How does a binder grip a surface where the edge of a strand lies beside a helix? The strand presents backbone groups that need hydrogen-bond partners once water is displaced, while the side chains around it mix nonpolar surface with charge. This is the problem posed by our target, a DUF2007 domain-containing protein from a Flavobacteriales bacterium.

The target sequence: MGNWTLIFSAGSPHEAEMVRGRLEEHGINAVVMDQGSRLYPPLADVGVYVEPDHAVRAMHILRNSSEA

The starting binder, a nanobody: QVQLVESGGGSVQAGGSLRLSCAASGKISSFVAVGWFRQAPGKEREGVAALSIGDGRTYYADSVKGRFTVSLDNAKNTVYLQMNSLKPEDTALYYCAATRIVVLDGLDEDEYDYWGQGTQVTVSA

Backbone model:
């Protein structure tokens, strides 16, 4: 998972898996990873990551769904 | 679930300074971006400043560059908007907004899902 990029910061592992599943339904491989307290100010405990060339499409999918 | 609350608004004379605060009921760092927006009476809401928490990138409207600074204090669970050299045209209701989805343009209100109710800033000549 060398250069995958963060797309969504989840409040729980369950939420992250739901987002990952949504992205995979649309053909986007996604990975859930623990973010913890790391290099920058800590993000949420769990993040959803995608390959960089899918990032814009992933953002679009998630934003269209969250407004329902 | 998550609520955003702005504070620090008030009245000030032109040339003065104010610092706005945005606090969240949950961890502010659970968002990937926090933005400040403002709406003057009879005008459309516009983006003012934003912070992408994950990479530290900042966004500023041209009208506030050099005068406003957005920052995060993780220990206090708060995002600030420091407003210096205030002008009468900065008078508006200022909103804090946040999202958990990475932003492309931090000043585009359509990218933000969570909104506060606003704090009034009034700058008199």
């Amino acid at each position: 998972m060398g250069n995958w990029t963060l797309i969504f910061s989840a409040g729980s592992p369950h939420e992250a898996e739901m987002v990952r599943g949504r992205l995979e339904e649309h053909g986007i491989n996604a990975v859930v990873m623990d973010q913890g307290s790391r290099l920058y100010p800590p993000l949420a405990d769990v993040g959803v990551y995608v390959e960089p060339d899918h990032a814009v499409r992933a953002m679009h999918i998630l934003r269209n769904s969250s407004e329902a | 679930q998550v609520q955003l609350v702005e504070s620090g608004g008030g009245s000030v004379q032109a040339g003065g300074s104010l610092r706005l605060s945005c606090a969240a009921s949950g961890k502010i760092s659970s968002f990937v971006a926090v933005g400040w927006f403002r709406q003057a009476p009879g005008k459309e809401r516009e983006g003012v400043a934003a912070l992408s928490i994950g990479d530290g990138r900042t966004y500023y409207a041209d009208s506030v560059k050099g005068r406003f600074t957005v920052s995060l204090d993780n220990a206090k669970n708060t995002v600030y908007l420091q407003m210096n050299s205030l002008k009468p045209e900065d008078t508006a209701l200022y909103y804090c907004a946040a999202t958990r989805i990475v932003v492309l343009d931090g000043l585009d209100e359509d990218e933000y899902d969570y909104w506060g109710q606003g704090t009034q800033v009034t700058v008199s000549a």

Nothing here is measured in a lab: the structures are computed, and each effect is judged from the modelled interface. Numbering is sequential along each chain and follows no antibody scheme. Residues belong to the binder unless marked as the target's.

At the start, most contacts come from the CDR3 loop, which pairs with the backbone of target I7 and S9 and lies against the target helix bearing V56, M59, L62 and R63. Each round mutates the baseline, the best design so far, and is compared with it.

Round 1 changes S to L at position 29, a CDR1 serine with no steady contact. Predicted affinity is about the same, so the serine stays. L29 rests against target P42 and L43 and forms a backbone hydrogen bond with target A44, a reminder that added contacts need not bring a gain.

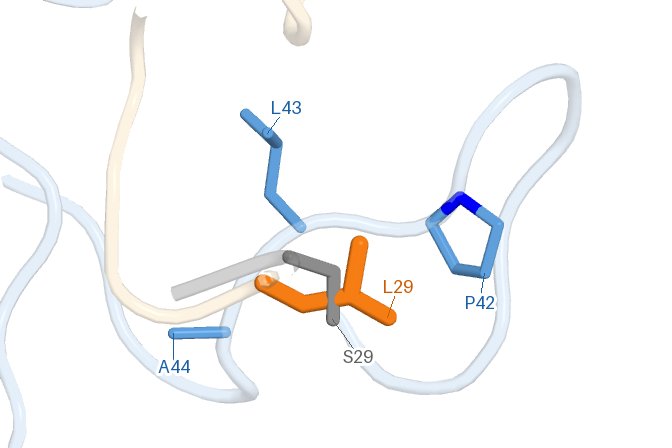
S to L at position 29, with the old side chain gray, the new one orange, and target P42, L43 and A44 blue. Throughout, dashed lines are the polar contacts of just the one model drawn; some don't hold up in repeat predictions, and the text doesn't count them.

Round 2 pairs T to P at position 99 with V to E at position 103. Both old residues sit in CDR3 and only graze target R63. Predicted affinity falls, and the model cannot place the binder reliably. Proline may distort the loop, or glutamate may be costly to desolvate, but the two effects cannot be separated.

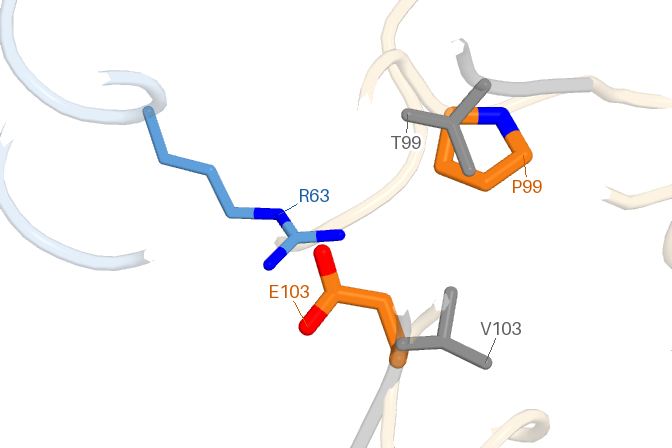
T to P at position 99 and V to E at position 103, laid onto the earlier pose beside target R63.

Round 3 tries R to H at position 100. This CDR3 arginine lies against target F8 and S9, pairs with the latter's backbone, and forms a salt bridge with target E15. Predicted affinity holds steady, and R100 is retained. Histidine loses the salt bridge but keeps the backbone pairing and the contact with target F8. It also adds a hydrogen bond to the backbone of target S9, while V102 reaches target L6, which may compensate.

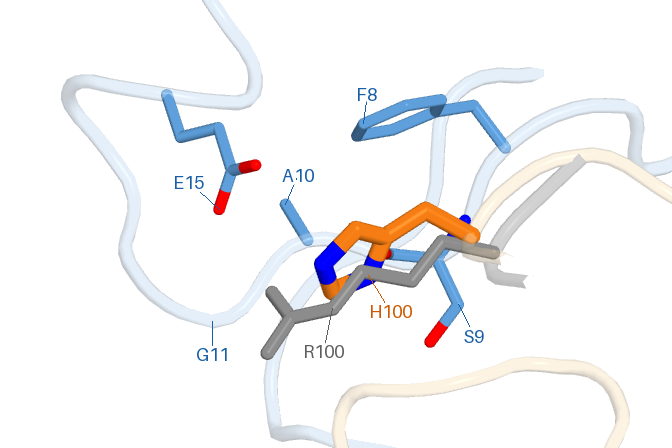
R to H at position 100, with target F8, S9 and E15.

Round 4 combines R to S at position 100 with V to P at position 102. Alongside the arginine's contacts, V102 touches target I7 and M59, and its backbone hydrogen bonds to target I7 and R63. The pair lowers predicted affinity and leaves no dependable pose. Proline has no amide hydrogen and could disrupt strand pairing, though losing the arginine may also matter.

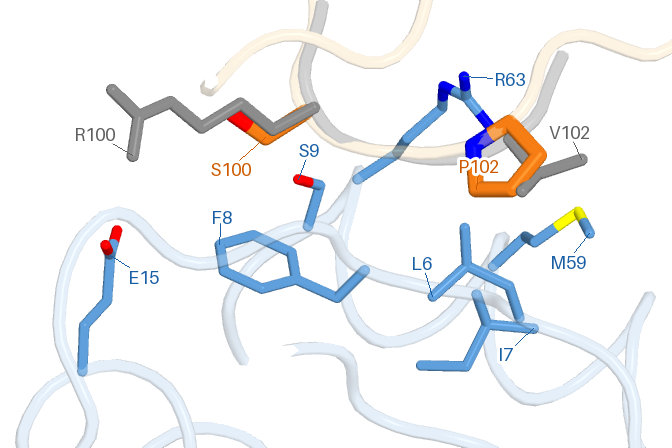
R to S at position 100 and V to P at position 102, with target I7, F8, S9, E15 and M59.

Round 5 makes S to V at position 29, which lacks a steady partner, and T to Q at position 99, which brushes target R63. There is little change in predicted affinity, and neither is kept. The new residues are as loosely engaged as the old. The pose shifts: V32 meets target L6, while R100 loses its packing on target S9 and I101 its hydrogen bond to target R63, apparently an even trade.

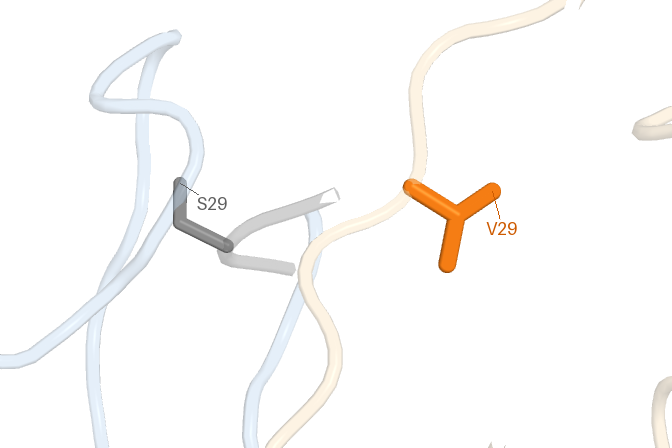
S to V at position 29, with the old binder laid onto the new pose and no target residue near enough to draw.

Round 6 brings R to K at position 100 and I to S at position 101. The arginine contacts target F8, S9 and E15. The isoleucine sits among target F8, M59, L62 and R63, its backbone hydrogen bonded to the last. Predicted affinity falls, with no reliable pose. Lysine preserves the charge whereas serine gives up nonpolar bulk, so position 101 is the likelier cause, although this round does not isolate it.

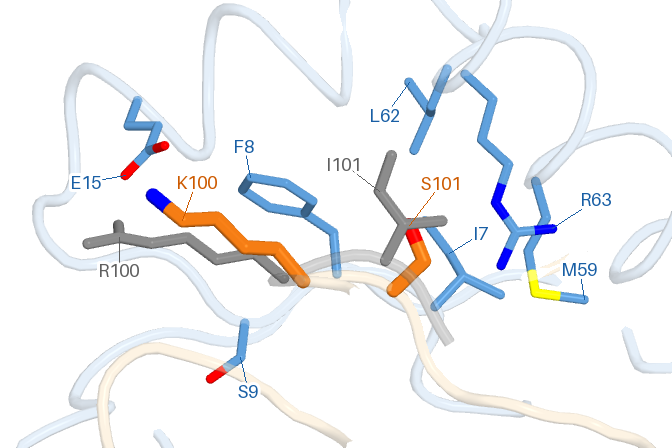
R to K at position 100 and I to S at position 101, with target F8, E15, M59, L62 and R63.

Round 7 returns to two peripheral residues with S to I at position 29 and T to L at position 99, of which only the threonine grazes target R63. Predicted affinity drops, and the binder's placement becomes uncertain. Position 29 has tolerated leucine and valine, which casts suspicion on L99, but the contacts offer no explanation.

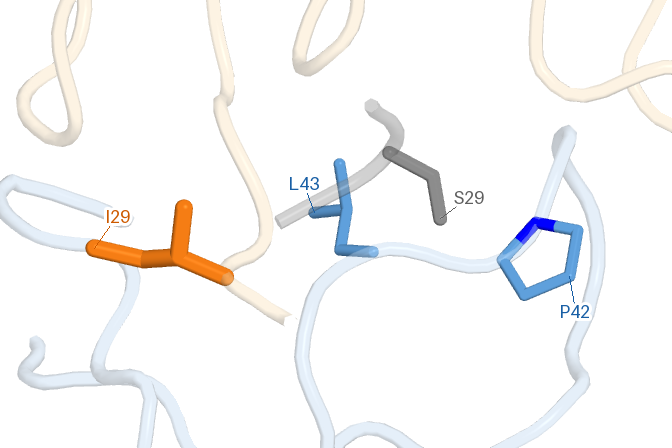
S to I at position 29, laid onto the earlier pose near target P42 and L43.

Round 8 changes only I to Q at position 101, the residue nestled between target F8 and the helix. The result is a fall in predicted affinity, without a trustworthy pose. A polar amide probably finds too few partners here to repay the loss of its water.

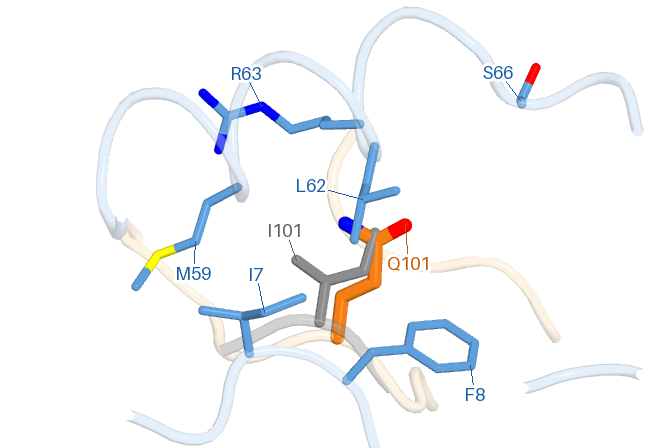
I to Q at position 101, with target F8, M59, L62 and R63.

Round 9 tests I to T at position 101, amid the same target side chains. Predicted affinity falls, and no pose is convincing. Threonine shares isoleucine's branching at the beta carbon but is shorter and carries a hydroxyl, so branching alone seems insufficient.

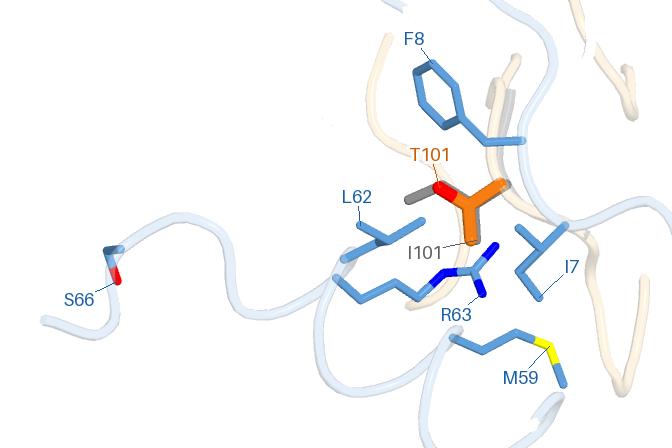
I to T at position 101, beside target F8, M59, L62 and R63.

Round 10 moves to CDR2 with I to G at position 53, where the isoleucine has no consistent contact. Predicted affinity barely moves, and the baseline stands. G53 skims target L6 and L43. S29 gains a hydrogen bond to target D45, V32 meets target L6 and L72 meets target L43, but E111 loses its salt bridge to target R63. These changes may cancel.

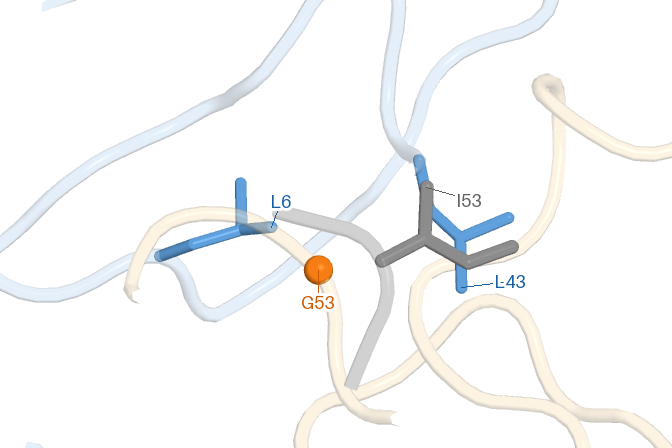
I to G at position 53, with the old binder laid onto the new pose near target L6 and L43.

Round 11 makes I to G at position 101, removing the side chain that touches target F8, M59, L62 and R63. Predicted affinity declines, and the model finds no secure placement. Glycine adds no polar side chain, so lost packing, perhaps with a looser backbone, appears enough to do harm.

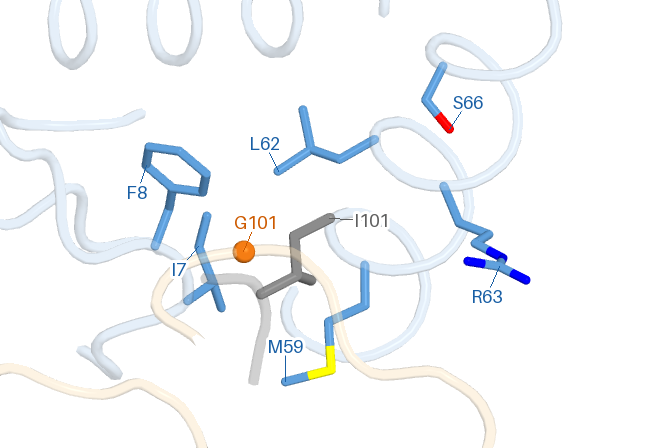
I to G at position 101, facing target F8, M59, L62 and R63.

Round 12 makes V to G at position 103, where the valine only brushes target R63. Predicted affinity rises sharply, and this becomes the baseline. G103 itself merely grazes target M59 and R63, and the new contacts appear elsewhere. The F31 backbone bonds to target R38, I53 lies against target Y40, and G54 pairs with the backbone of target L39. Meanwhile I101 loses target M59, and E111 its salt bridge. Glycine's flexibility may let CDR1 and CDR2 settle against the target.

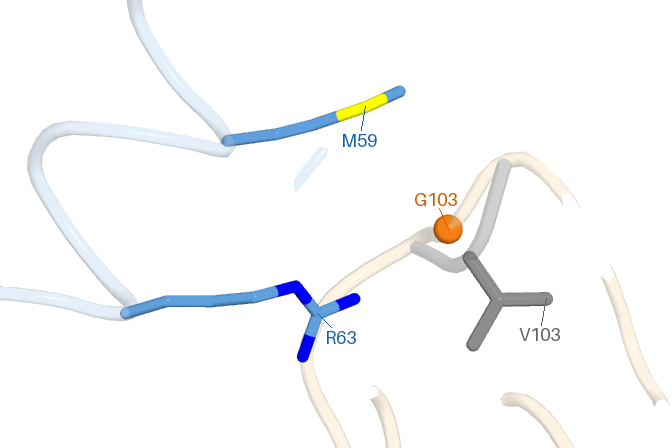
V to G at position 103, with target M59 and R63.

Round 13 tries V to L at position 32, a CDR1 residue resting on target S9. Predicted affinity falls steeply, so the mutation is dropped. L32 reaches target L6 as well, but K27, F31 and I53 lose their contacts with target L43, R38 and Y40, respectively. The longer side chain may be incompatible with the arrangement this baseline relies on.

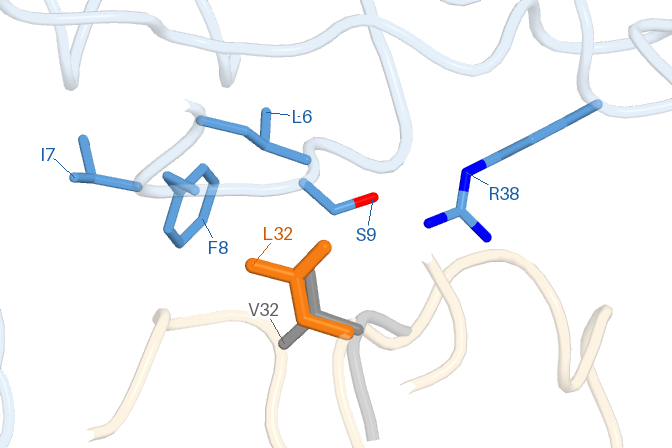
V to L at position 32, with target L6, S9 and R38.

Round 14 combines V to L at position 32 with V to W at position 102. V32 touches target S9, and V102 touches target L6, I7 and M59. Predicted affinity rises, and both mutations join G103 in the baseline. In a shifted pose, W102 keeps the backbone hydrogen bonds and spreads across target T5, I7, A55, V56 and M59. L32 contacts target L6, F8 and S9, and I101 regains target M59. The contacts lost in round 13 are lost here too. Since the two variants differ only at position 102, tryptophan makes the difference, probably because its broad ring bridges strand and helix.

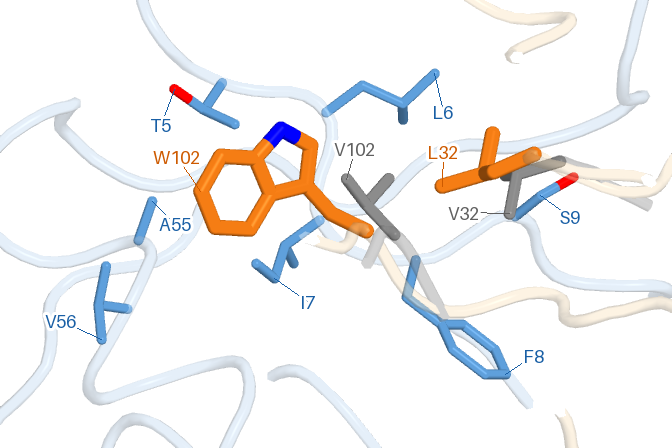
V to L at position 32 and V to W at position 102, with target T5, L6, I7, F8, S9, A55 and V56.

Round 15 changes S to G at position 30, whose backbone hydrogen bonds to target S9. Predicted affinity is essentially level, and the serine remains. Glycine makes the same bond, which needs no side chain.

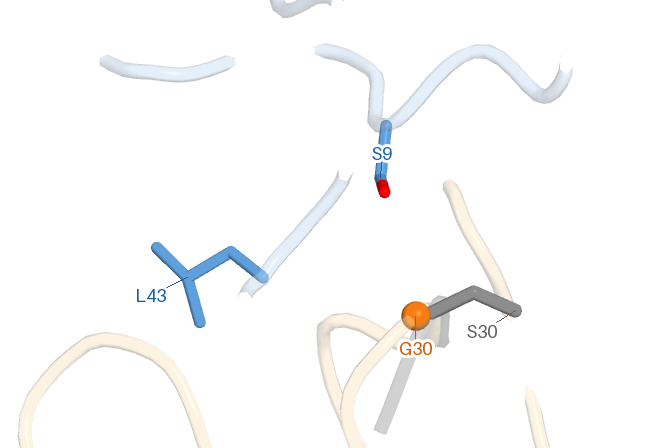
S to G at position 30, with target S9 and L43.

Round 16 makes W to V at position 102 and G to V at position 103. The tryptophan spans strand and helix, while the glycine skims target M59 and R63. A large fall in predicted affinity follows, and the baseline holds. V102 keeps its backbone bonds and touches target I7 and M59, but misses target T5, A55 and V56. V103 grazes target R63. Losing the ring's coverage is a plausible cause, though two positions change at once.

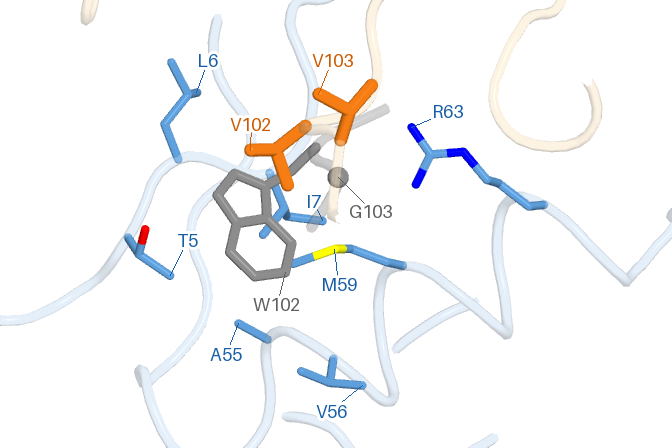
W to V at position 102 and G to V at position 103, with target T5, I7, A55, V56, M59 and R63.

Round 17 tests I to W at position 101, again among target F8, M59, L62 and R63. Predicted affinity falls a long way, no reliable pose emerges, and isoleucine stays. Tryptophan is largely nonpolar, so its bulk or shape is the likely problem.

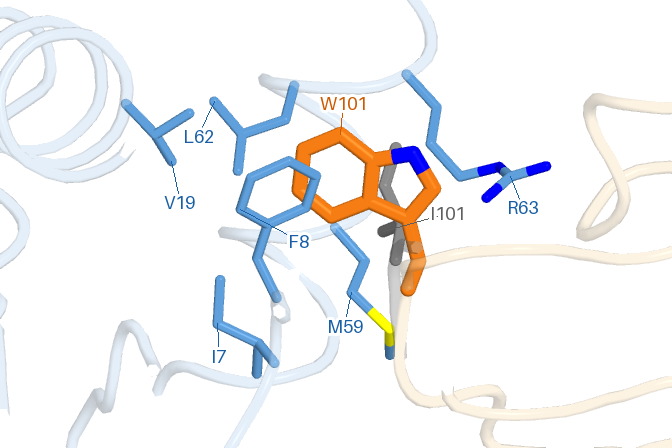
I to W at position 101, with target F8, V19, M59, L62 and R63.

Round 18 pairs S to N at position 29 with D to S at position 110. S29 now lightly touches target P42, L43 and A44, and D110 in CDR3 brushes target R63. Predicted affinity stays about where it is, and neither is carried forward. N29 leans on target L43, and S110 still only grazes target R63, suggesting that both positions are peripheral.

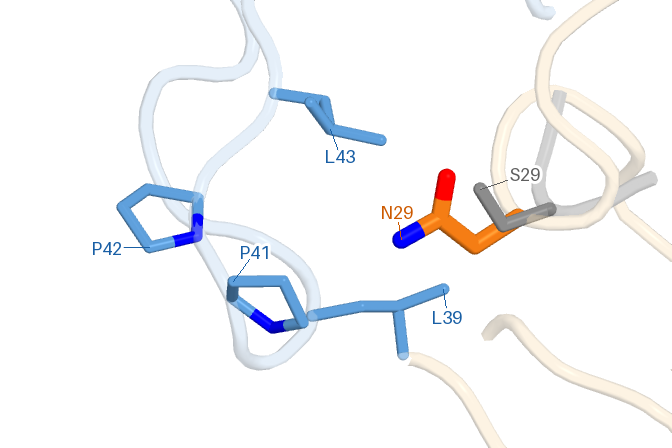
S to N at position 29, with target L39, P41, P42 and L43.

Round 19 makes G to V at position 103 alone, where the glycine skims target M59 and R63. Predicted affinity rises, giving a new baseline. Valine makes the same faint contacts, so these do not explain the gain. Perhaps flexibility helps the earlier pose, whereas a stiffer loop suits the one with L32 and W102. This variant differs from that of round 16 only at position 102, which ties that fall to the missing tryptophan.

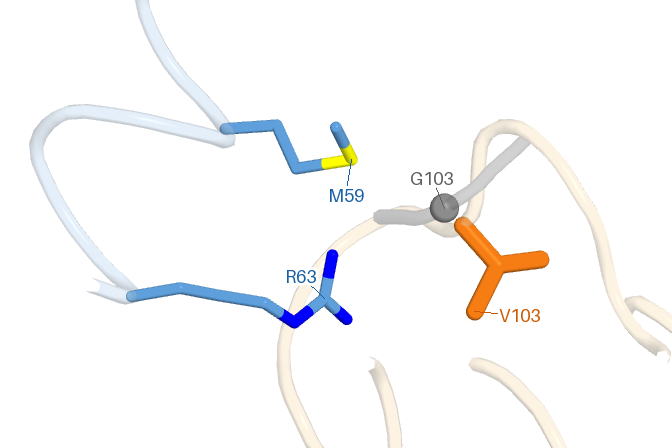
G to V at position 103, with target M59 and R63.

The best design overall comes from round 19: QVQLVESGGGSVQAGGSLRLSCAASGKISSFLAVGWFRQAPGKEREGVAALSIGDGRTYYADSVKGRFTVSLDNAKNTVYLQMNSLKPEDTALYYCAATRIWVLDGLDEDEYDYWGQGTQVTVSA

Its interface is confidently modelled, and its predicted affinity is far above that of the start. Only two mutations remain, V to L at position 32 and V to W at position 102.

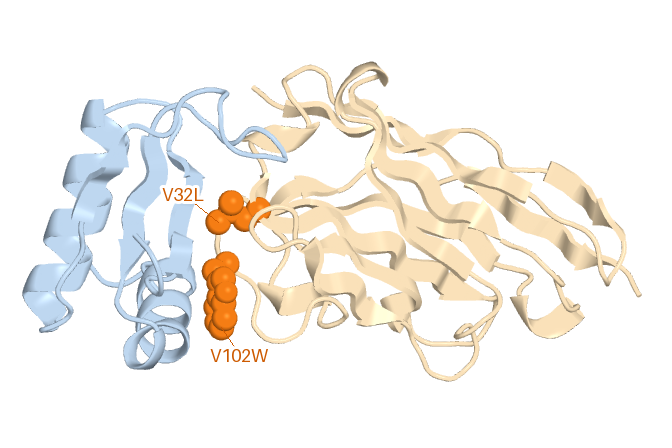
The whole final complex, with the target pale blue, the binder pale orange, and side chains that differ from the start as orange spheres.

For this target, the predictions favor a CDR3 whose backbone at positions 100 and 102 pairs with target S9 and I7, while nonpolar side chains fill the space between strand and helix. They favor isoleucine at 101 and the broad ring of tryptophan at 102, with L104, never varied, covering target V56 and M59. In CDR1, the S30 backbone bonds to target S9, and L32 covers target L6, F8 and S9, although leucine is harmful when added alone to the G103 design and its own value beside W102 is untested. Salt bridges from R100 to target E15 and from E111 to target R63 flank this core, but each can be lost without lowering predicted affinity. Position 103 depends on context, with valine preferred to glycine once L32 and W102 are present.

The predictions argue against polar, tiny or very bulky residues at 101, and against shrinking W102 to valine. Less certainly, because these come only in pairs of mutations, they also disfavor proline at 99 or 102, leucine at 99, and glutamate at 103.